# Nanobody swaps against a DUF1476 protein

The target is a DUF1476 domain-containing protein from Hyphomicrobiales.

Target sequence: MSALKKRARALEDEFAYQQEFMFKAQARRNALLGLWAANTMHRPDGDAYARELAMADVGAPDGAFNRVRADLRSAGVDCPDEELRDRMVVMLKDVARDMRGY

Starting nanobody, numbered sequentially along the chain: QVQLVESGGALVQPGGSLRLSCAASGFSLRLGNLRWYRQAPGKEREWVAGMVPFGDSNSYEDSVKGRFTISRDDARNTVYLQMNSLKPEDTAVYYCNVFLYGDYWGQGTQVTVSS

A model of the two together, with the target as the first chain:
């Protein structure tokens, strides 16, 4: 394999790793959001709720946000949209840090 | 590599005390649901104690309430189970479990309560 082919393969591997990392981080952030939301709503099924949210963005941008917003409102929990989005940003940063081992 | 390692299991007399430790590596316990389970010979694994990441109180199986205490040390990335007033029926392999992004289990540590 030529030096150029080896370098191209390395760049492809790095891009794939970054894409996989971000997909995992977002799914983990959504699971964490689910644990928080279930606790806030006093749901007994927190693990199940978190598992459902982990995949809620597949094919539906903002799927997890929209689900949690609706469920919190139905449960009578006051959580403005901006506060919910801010929580999700902080959670993503925490998840990414933990995944890197910092 | 994600790993949970339990330690502290021993042979103790009835009425004695033990503290079990579960040290995590490769991920942080800070944001997870933390639990202890146990499995006696010939029985199914049963939940013993739990600690949620966003709550103020811990939860316990009725038979261990007042005797067992779950706690955590985030700086050491470790969850503990303090077991007091031990009884022969507490004899089991004790397992650490963490739910965060999925289920993670330790290998277990043997606790034997016998004279």
């Amino acid at each position: 394999m030529s030096a150029l082919k080896k370098r191209a393969r390395a760049l492809e591997d790095e891009f794939a790793y970054q894409q996989e990392f971000m997909f995992k981080a977002q799914a983990r952030r959504n699971a964490l959001l689910g644990l928080w939301a279930a606790n806030t709503m006093h749901r007994p099924d927190g693990d199940a709720y978190a598992r459902e949210l982990a995949m809620a963005d597949v094919g539906a941008p903002d799927g997890a946000f929209n689900r949690v917003r609706a469920d919190l409102r139905s449960a009578g929990v006051d959580c403005p949209d901006e506060e919910l989005r801010d929580r999700m940003v902080v959670m993503l940063k925490d998840v990414a840090r933990d995944m890197r081992g910092y | 590599q994600v790993q949970l390692v339990e330690s502290g299991g021993a042979l103790v007399q009835p009425g004695g005390s033990l503290r079990l430790s579960c040290a995590a590596s490769g991920f942080s316990l800070r944001l997870g649901n933390l639990r202890w389970y146990r499995q006696a010979p010939g029985k199914e694994r049963e939940w013993v104690a739990g600690m949620v990441p966003f709550g103020d109180s811990n939860s316990y199986e009725d038979s261990v309430k007042g005797r067992f205490t779950i706690s955590r040390d985030d700086a050491r990335n470790t969850v503990y189970l303090q077991m007091n007033s031990l009884k022969p029926e507490d004899t089991a392999v004790y397992y650490c479990n963490v739910f965060l992004y999925g289920d993670y289990w330790g290998q277990g540590t043997q606790v034997t309560v016998s004279s």

Every structure and binding outcome here is predicted by computation, not measured.

## Trial 1: R30W

In the starting design, our first reference, CDR1 residue Arg30 forms a salt bridge with target Asp94 and lies near the like-charged Arg97. Does R30W at least match the reference?

Prediction: No, it falls short. The variant has no reliable pose. Tryptophan removes the repulsion but also the salt bridge, which probably matters more.

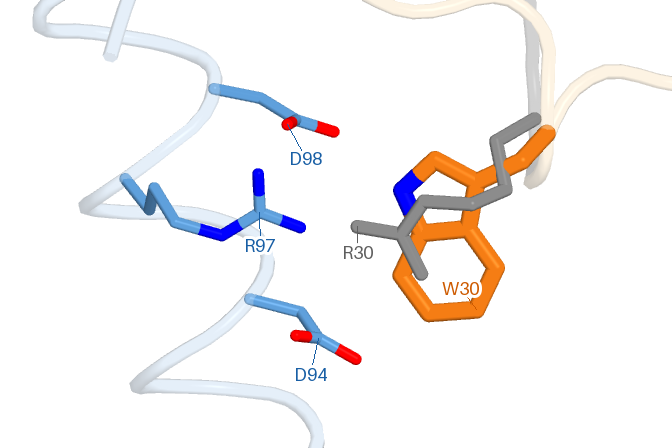
R30W laid onto the reference pose near target Asp94, Arg97 and Asp98, with the old side chain gray, the new one orange and target residues blue. Only one of the repeated predictions is pictured each time, with dashes for its possible hydrogen bonds; the description keeps to bonds found in a majority of the models.

## Trial 2: N33S

The nanobody's Asn33, in CDR1, hydrogen-bonds to target Asp47. Is the binder improved by N33S?

Prediction: It appears not; binding worsens. No convincing complex emerges. Serine can also donate a hydrogen bond, but may be too short to reach Asp47.

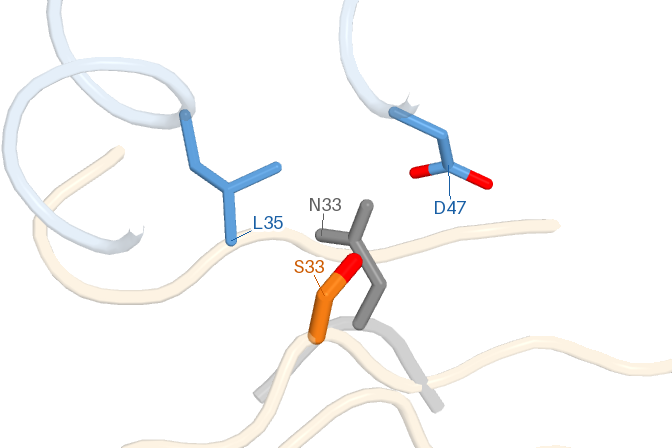
N33S beside target Leu35 and Asp47.

## Trial 3: Y101H

Tyr101, in the binder's CDR3, rests against target Arg28 and Val95. Does Y101H favor or disfavor binding?

Prediction: It disfavors binding, and the pose is uncertain. Histidine's smaller, more polar ring probably covers this surface less well.

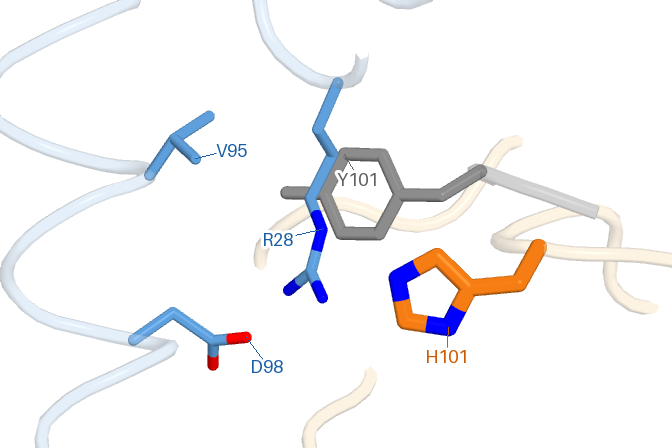
Y101H with target Arg28, Val95 and Asp98.

## Trial 4: S28D

CDR1 residue Ser28 only grazes target Asp98. Would S28D be worth keeping?

Prediction: No, binding declines. The variant cannot be placed with confidence. A likely cause is repulsion between the new carboxylate and Asp98.

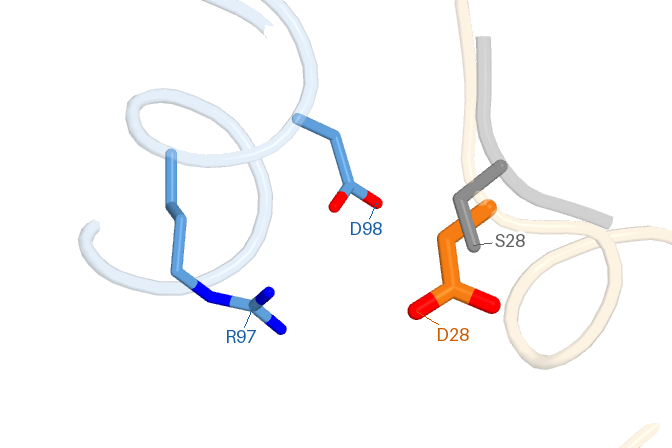
S28D overlaid on the reference pose, near target Arg97 and Asp98.

## Trial 5: G55A

Gly55, in the binder's CDR2, makes no consistent contact with the target. Is G55A deleterious to binding?

Prediction: No, it is advantageous. Ala55 brushes target Asn39. So light a touch explains little, though replacing glycine may also steady the loop. The G55A design becomes the reference.

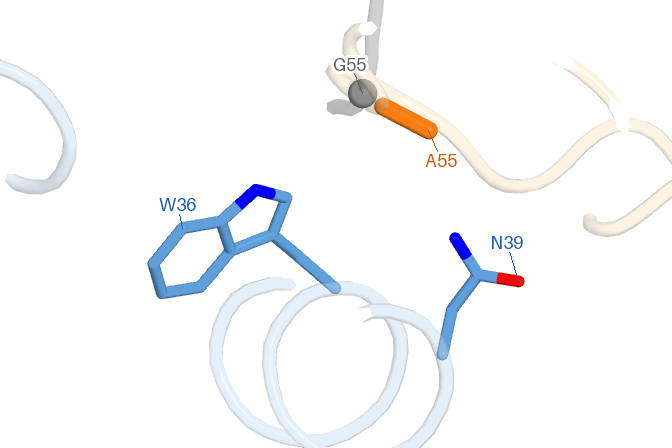
G55A near target Trp36 and Asn39, with the old binder laid onto the new pose.

## Trial 6: Y101R

In the new reference, the binder's Tyr101 leans on target Arg28. Does Y101R help or hurt?

Prediction: It hurts badly, leaving no dependable pose. The swap removes the aromatic ring and puts a positive charge beside Arg28, which could explain a steeper drop than with histidine.

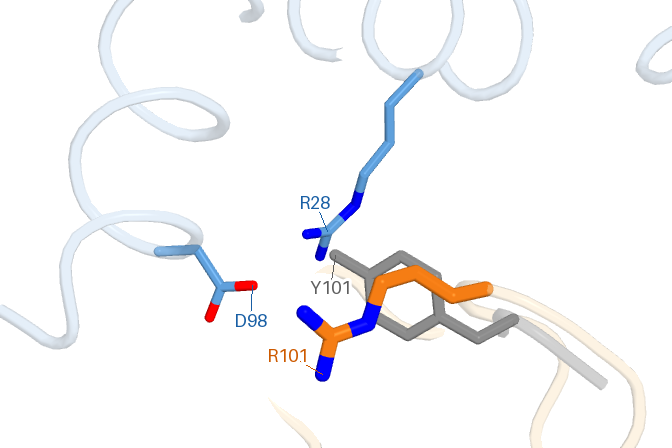
Y101R with target Arg28 and Asp98.

## Trial 7: A55Y

The binder's Ala55 just reaches target Asn39. If the bar is binding as well as the reference, does A55Y clear it?

Prediction: No, it falls far short. The complex is poorly defined. A spot that accommodates a methyl group may have no room for a whole ring.

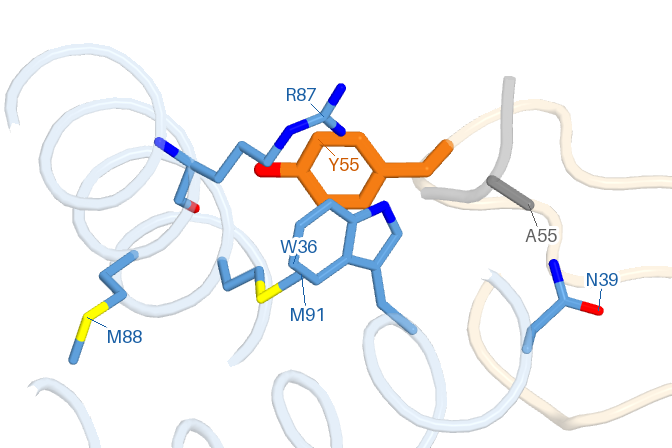
A55Y laid onto the reference pose among target Trp36, Asn39, Arg87, Met88 and Met91.

## Trial 8: Y101H

This swap returns with Ala55 in place and the binder's Tyr101 lying against target Arg28. Does Y101H improve this version?

Prediction: It appears not; binding weakens. Again no firm pose emerges. The same result in two backgrounds suggests that Arg28 prefers tyrosine's broader ring.

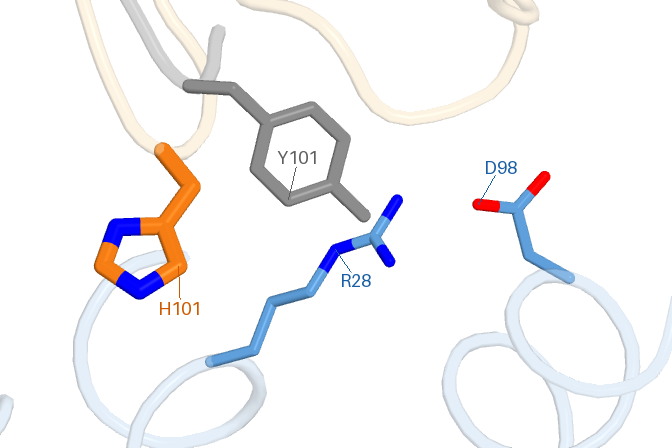
Y101H beside target Arg28 and Asp98.

## Trial 9: L100I

CDR3 residue Leu100 has no persistent target contact. Is L100I favorable or unfavorable for binding?

Prediction: It is strongly unfavorable, and the pose becomes unreliable. Contacts do not explain this. Isoleucine branches closer to the backbone and might distort the loop holding Phe99 and Tyr101.

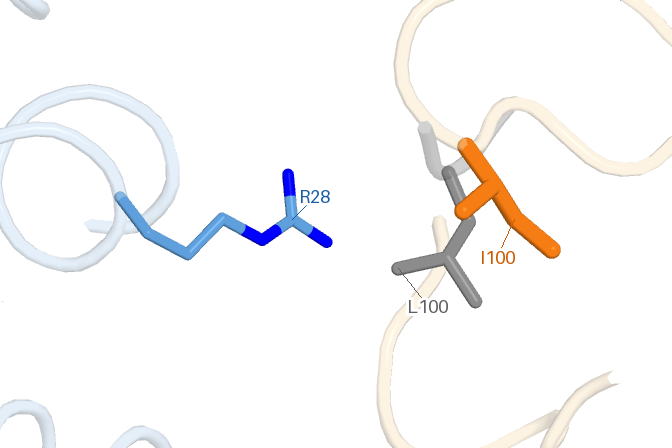
L100I overlaid on the reference pose near target Arg28.

## Trial 10: F99Y

Phe99, in the binder's CDR3, nestles against target Leu35, Asp47 and Arg51. If F99Y were adopted, would it be worth keeping?

Prediction: No, binding declines with it. There is no trustworthy pose to inspect. The only addition is a hydroxyl, which may crowd the site or be buried without a partner.

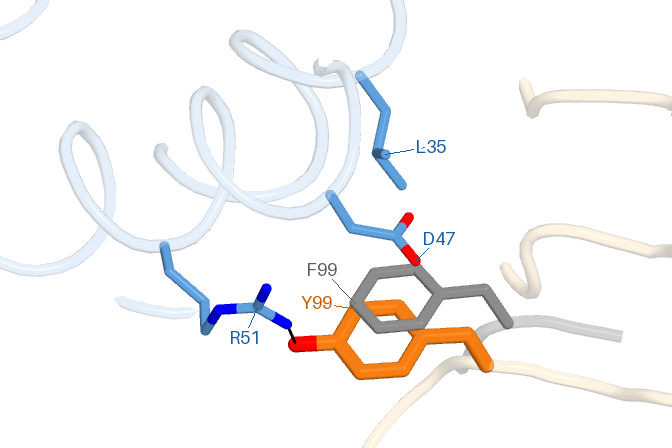
F99Y with target Leu35, Asp47 and Arg51.

## Trial 11: F54G

CDR2 residue Phe54 sits on a hydrophobic patch of target Leu32, Trp36 and Met91. Is F54G harmful to binding?

Prediction: Yes, it is harmful. Gly54 makes no lasting contact with the target. Losing the ring probably leaves the patch uncovered, and glycine may loosen the loop too.

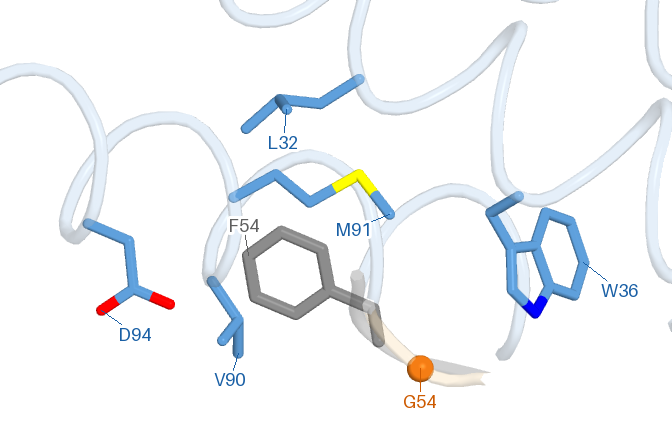
F54G facing target Leu32, Trp36, Val90, Met91 and Asp94.

## Trial 12: L34V

CDR1 residue Leu34 has no stable contact with the target. Does L34V help or hurt?

Prediction: It helps. Val34 makes no stable contact either, but the binder's Tyr101 now packs against target Ala27. The effect is presumably indirect, perhaps a small change in how the loops are supported. The reference is now L34V/G55A.

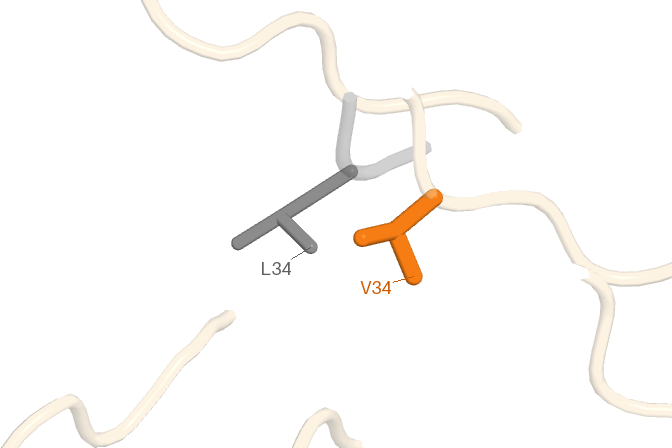
L34V, with no target residue close enough to be drawn.

## Trial 13: L100R

The binder's Leu100 now skims target Arg28, Ala31 and Leu32. Is the L100R variant at least as good as the reference?

Prediction: No, it is far behind. Arg100 forms a salt bridge with target Asp98 but sits near the positive Arg28. Elsewhere in the binder, Ser28 loses a hydrogen bond to Asp98, and Phe54 loses its packing with Leu32 and Trp36. The new bridge apparently cannot repay those costs. Together with the isoleucine result, this suggests leucine's shape matters here.

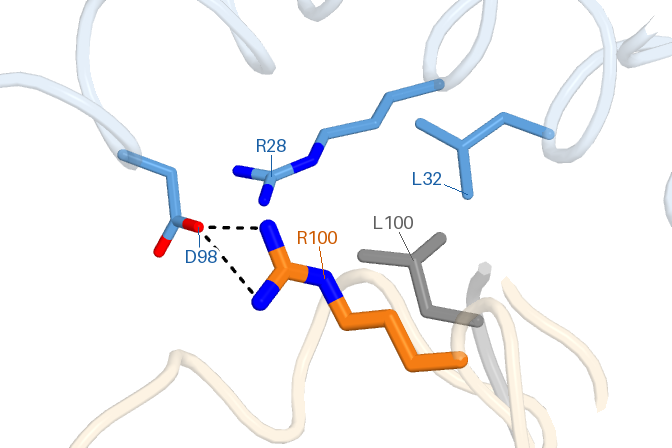
L100R among target Arg28, Leu32 and Asp98.

## Trial 14: L31S

CDR1 residue Leu31 lies against target Asp98. Is the nanobody improved by L31S?

Prediction: It appears not; binding worsens sharply. No pose is well supported. Serine might seem a natural neighbor for an aspartate, but leucine's nonpolar bulk probably fills space that serine cannot.

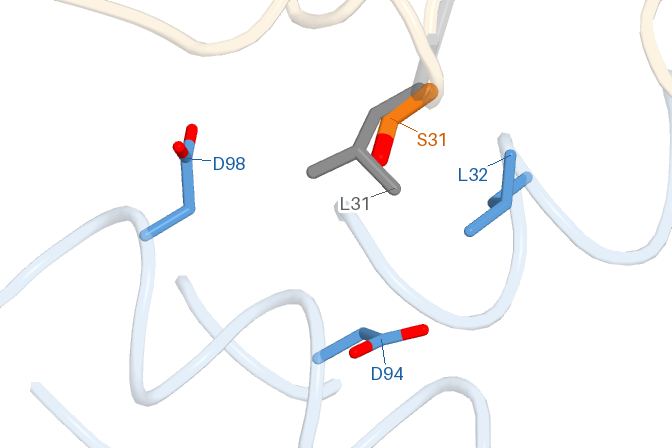
L31S laid onto the reference pose by target Leu32, Asp94 and Asp98.

## Trial 15: F99I

In this reference, the binder's Phe99 contacts target Leu35, Asp47, Ala50 and Arg51. Does F99I favor or disfavor binding?

Prediction: It strongly disfavors binding. Ile99 only grazes Asp47, and the nanobody shifts. Its Val52 gains contact with target Leu35, its Phe54 trades Trp36 for Asp94, and its Tyr101 hydrogen-bonds to Asp98 while Ser28 loses its bonds there. Since tyrosine also fares worse, the site seems to need a flat, unsubstituted ring.

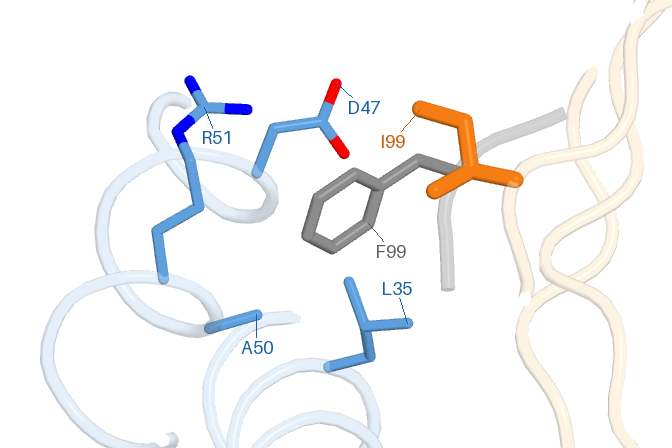
F99I with target Leu35, Asp47, Ala50 and Arg51.

## Trial 16: F54Y

The binder's Phe54 covers target Leu32, Trp36 and Met91. Would F54Y be worth adopting?

Prediction: Yes, binding improves with it. Tyr54 keeps the packing with Leu32 and Met91, though not Trp36, and hydrogen-bonds to target Asp94. Meanwhile the binder's Tyr101 loses contact with Ala27, and its Asp103 loses a salt bridge to Arg51. Keeping a ring while adding a well-partnered hydroxyl seems to outweigh these losses. The reference becomes L34V/F54Y/G55A.

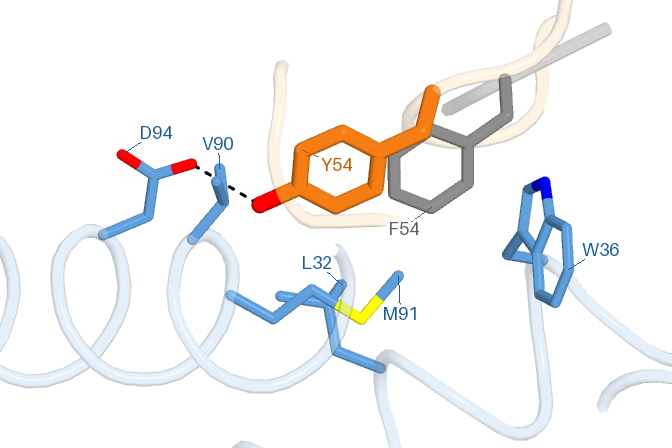
F54Y against target Leu32, Trp36, Val90, Met91 and Asp94.

## Trial 17: N33D

The binder's Asn33 touches target Leu35 and hydrogen-bonds to Asp47. Is N33D deleterious?

Prediction: Yes, severely. Asp33 still touches Leu35, and the binder's Leu100 gains packing with target Leu32. However, a hydrogen-bond donor has become a negative charge next to Asp47. With the shape nearly unchanged, that switch is the likely cause.

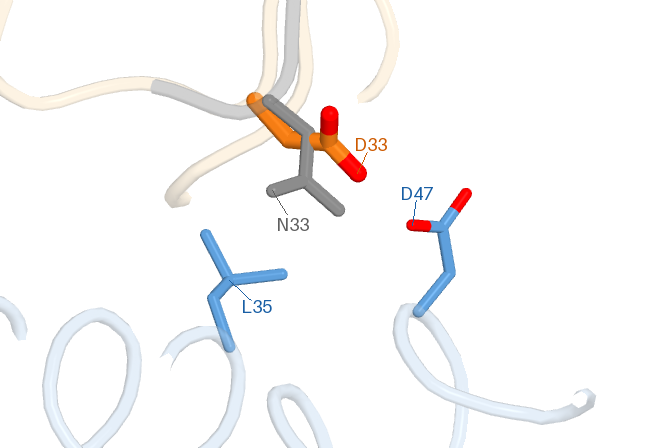
N33D next to target Leu35 and Asp47.

## Trial 18: R35G

CDR1 residue Arg35 forms a salt bridge with target Asp47. Does R35G help or hurt?

Prediction: It hurts greatly, and no credible pose remains. Glycine removes the charged partner of Asp47 and may also destabilize this stretch of the nanobody.

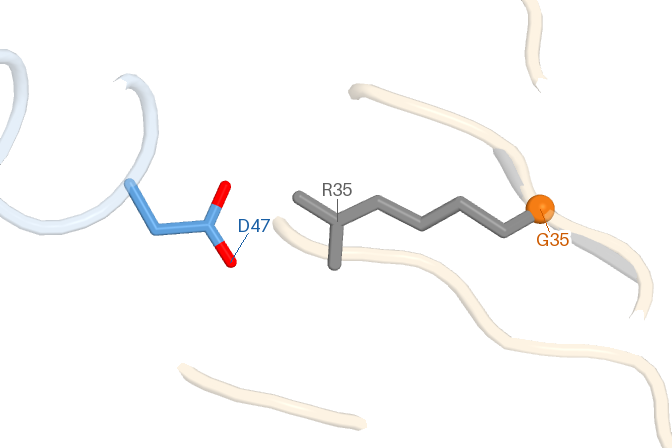
R35G overlaid on the reference pose near target Asp47.

## The overall best design

The best design is L34V/F54Y/G55A. It is predicted to bind far better than the starting nanobody, although confidence in its modelled interface is only moderate.

Final sequence: QVQLVESGGALVQPGGSLRLSCAASGFSLRLGNVRWYRQAPGKEREWVAGMVPYADSNSYEDSVKGRFTISRDDARNTVYLQMNSLKPEDTAVYYCNVFLYGDYWGQGTQVTVSS

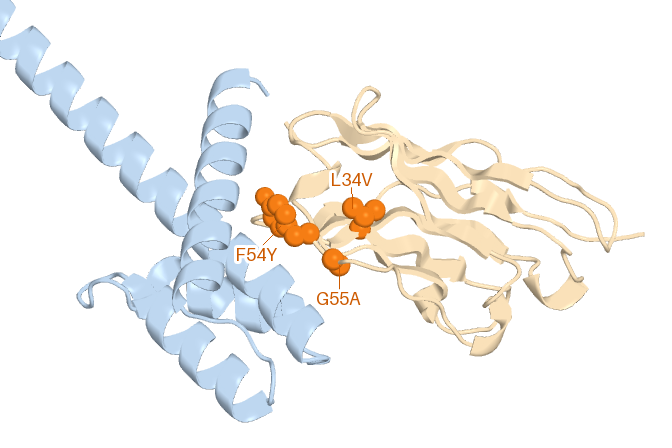
The whole final complex, with the target pale blue, the binder pale orange and side chains that differ from the start as orange spheres.

## What this target wants from a binder

The predictions favor complementary partners for three target aspartates. Asp47 takes a salt bridge from the binder's Arg35 and a hydrogen bond from Asn33, where serine seems too short. Asp94 pairs with binder Arg30 and Tyr54, and Asp98 accepts hydrogen bonds from Ser28. Avoid removing either arginine or placing an acid at position 28 or 33.

They also favor specific rings in the binder. Position 54 suits tyrosine, which covers target Leu32 and Met91 while reaching Asp94. Position 99 suits phenylalanine against Leu35, Asp47, Ala50 and Arg51, so an extra hydroxyl is not welcome everywhere. Position 101 prefers tyrosine to histidine or arginine beside target Arg28.

Finally, the predictions favor keeping the binder's Leu31, which packs against target Leu32, Asp94 and Asp98, and its Leu100, despite sparse contacts. Position 55 does best with alanine, and tyrosine appears too bulky there. Position 34 prefers valine to leucine without steadily touching the target, so residues that support the loops deserve attention too.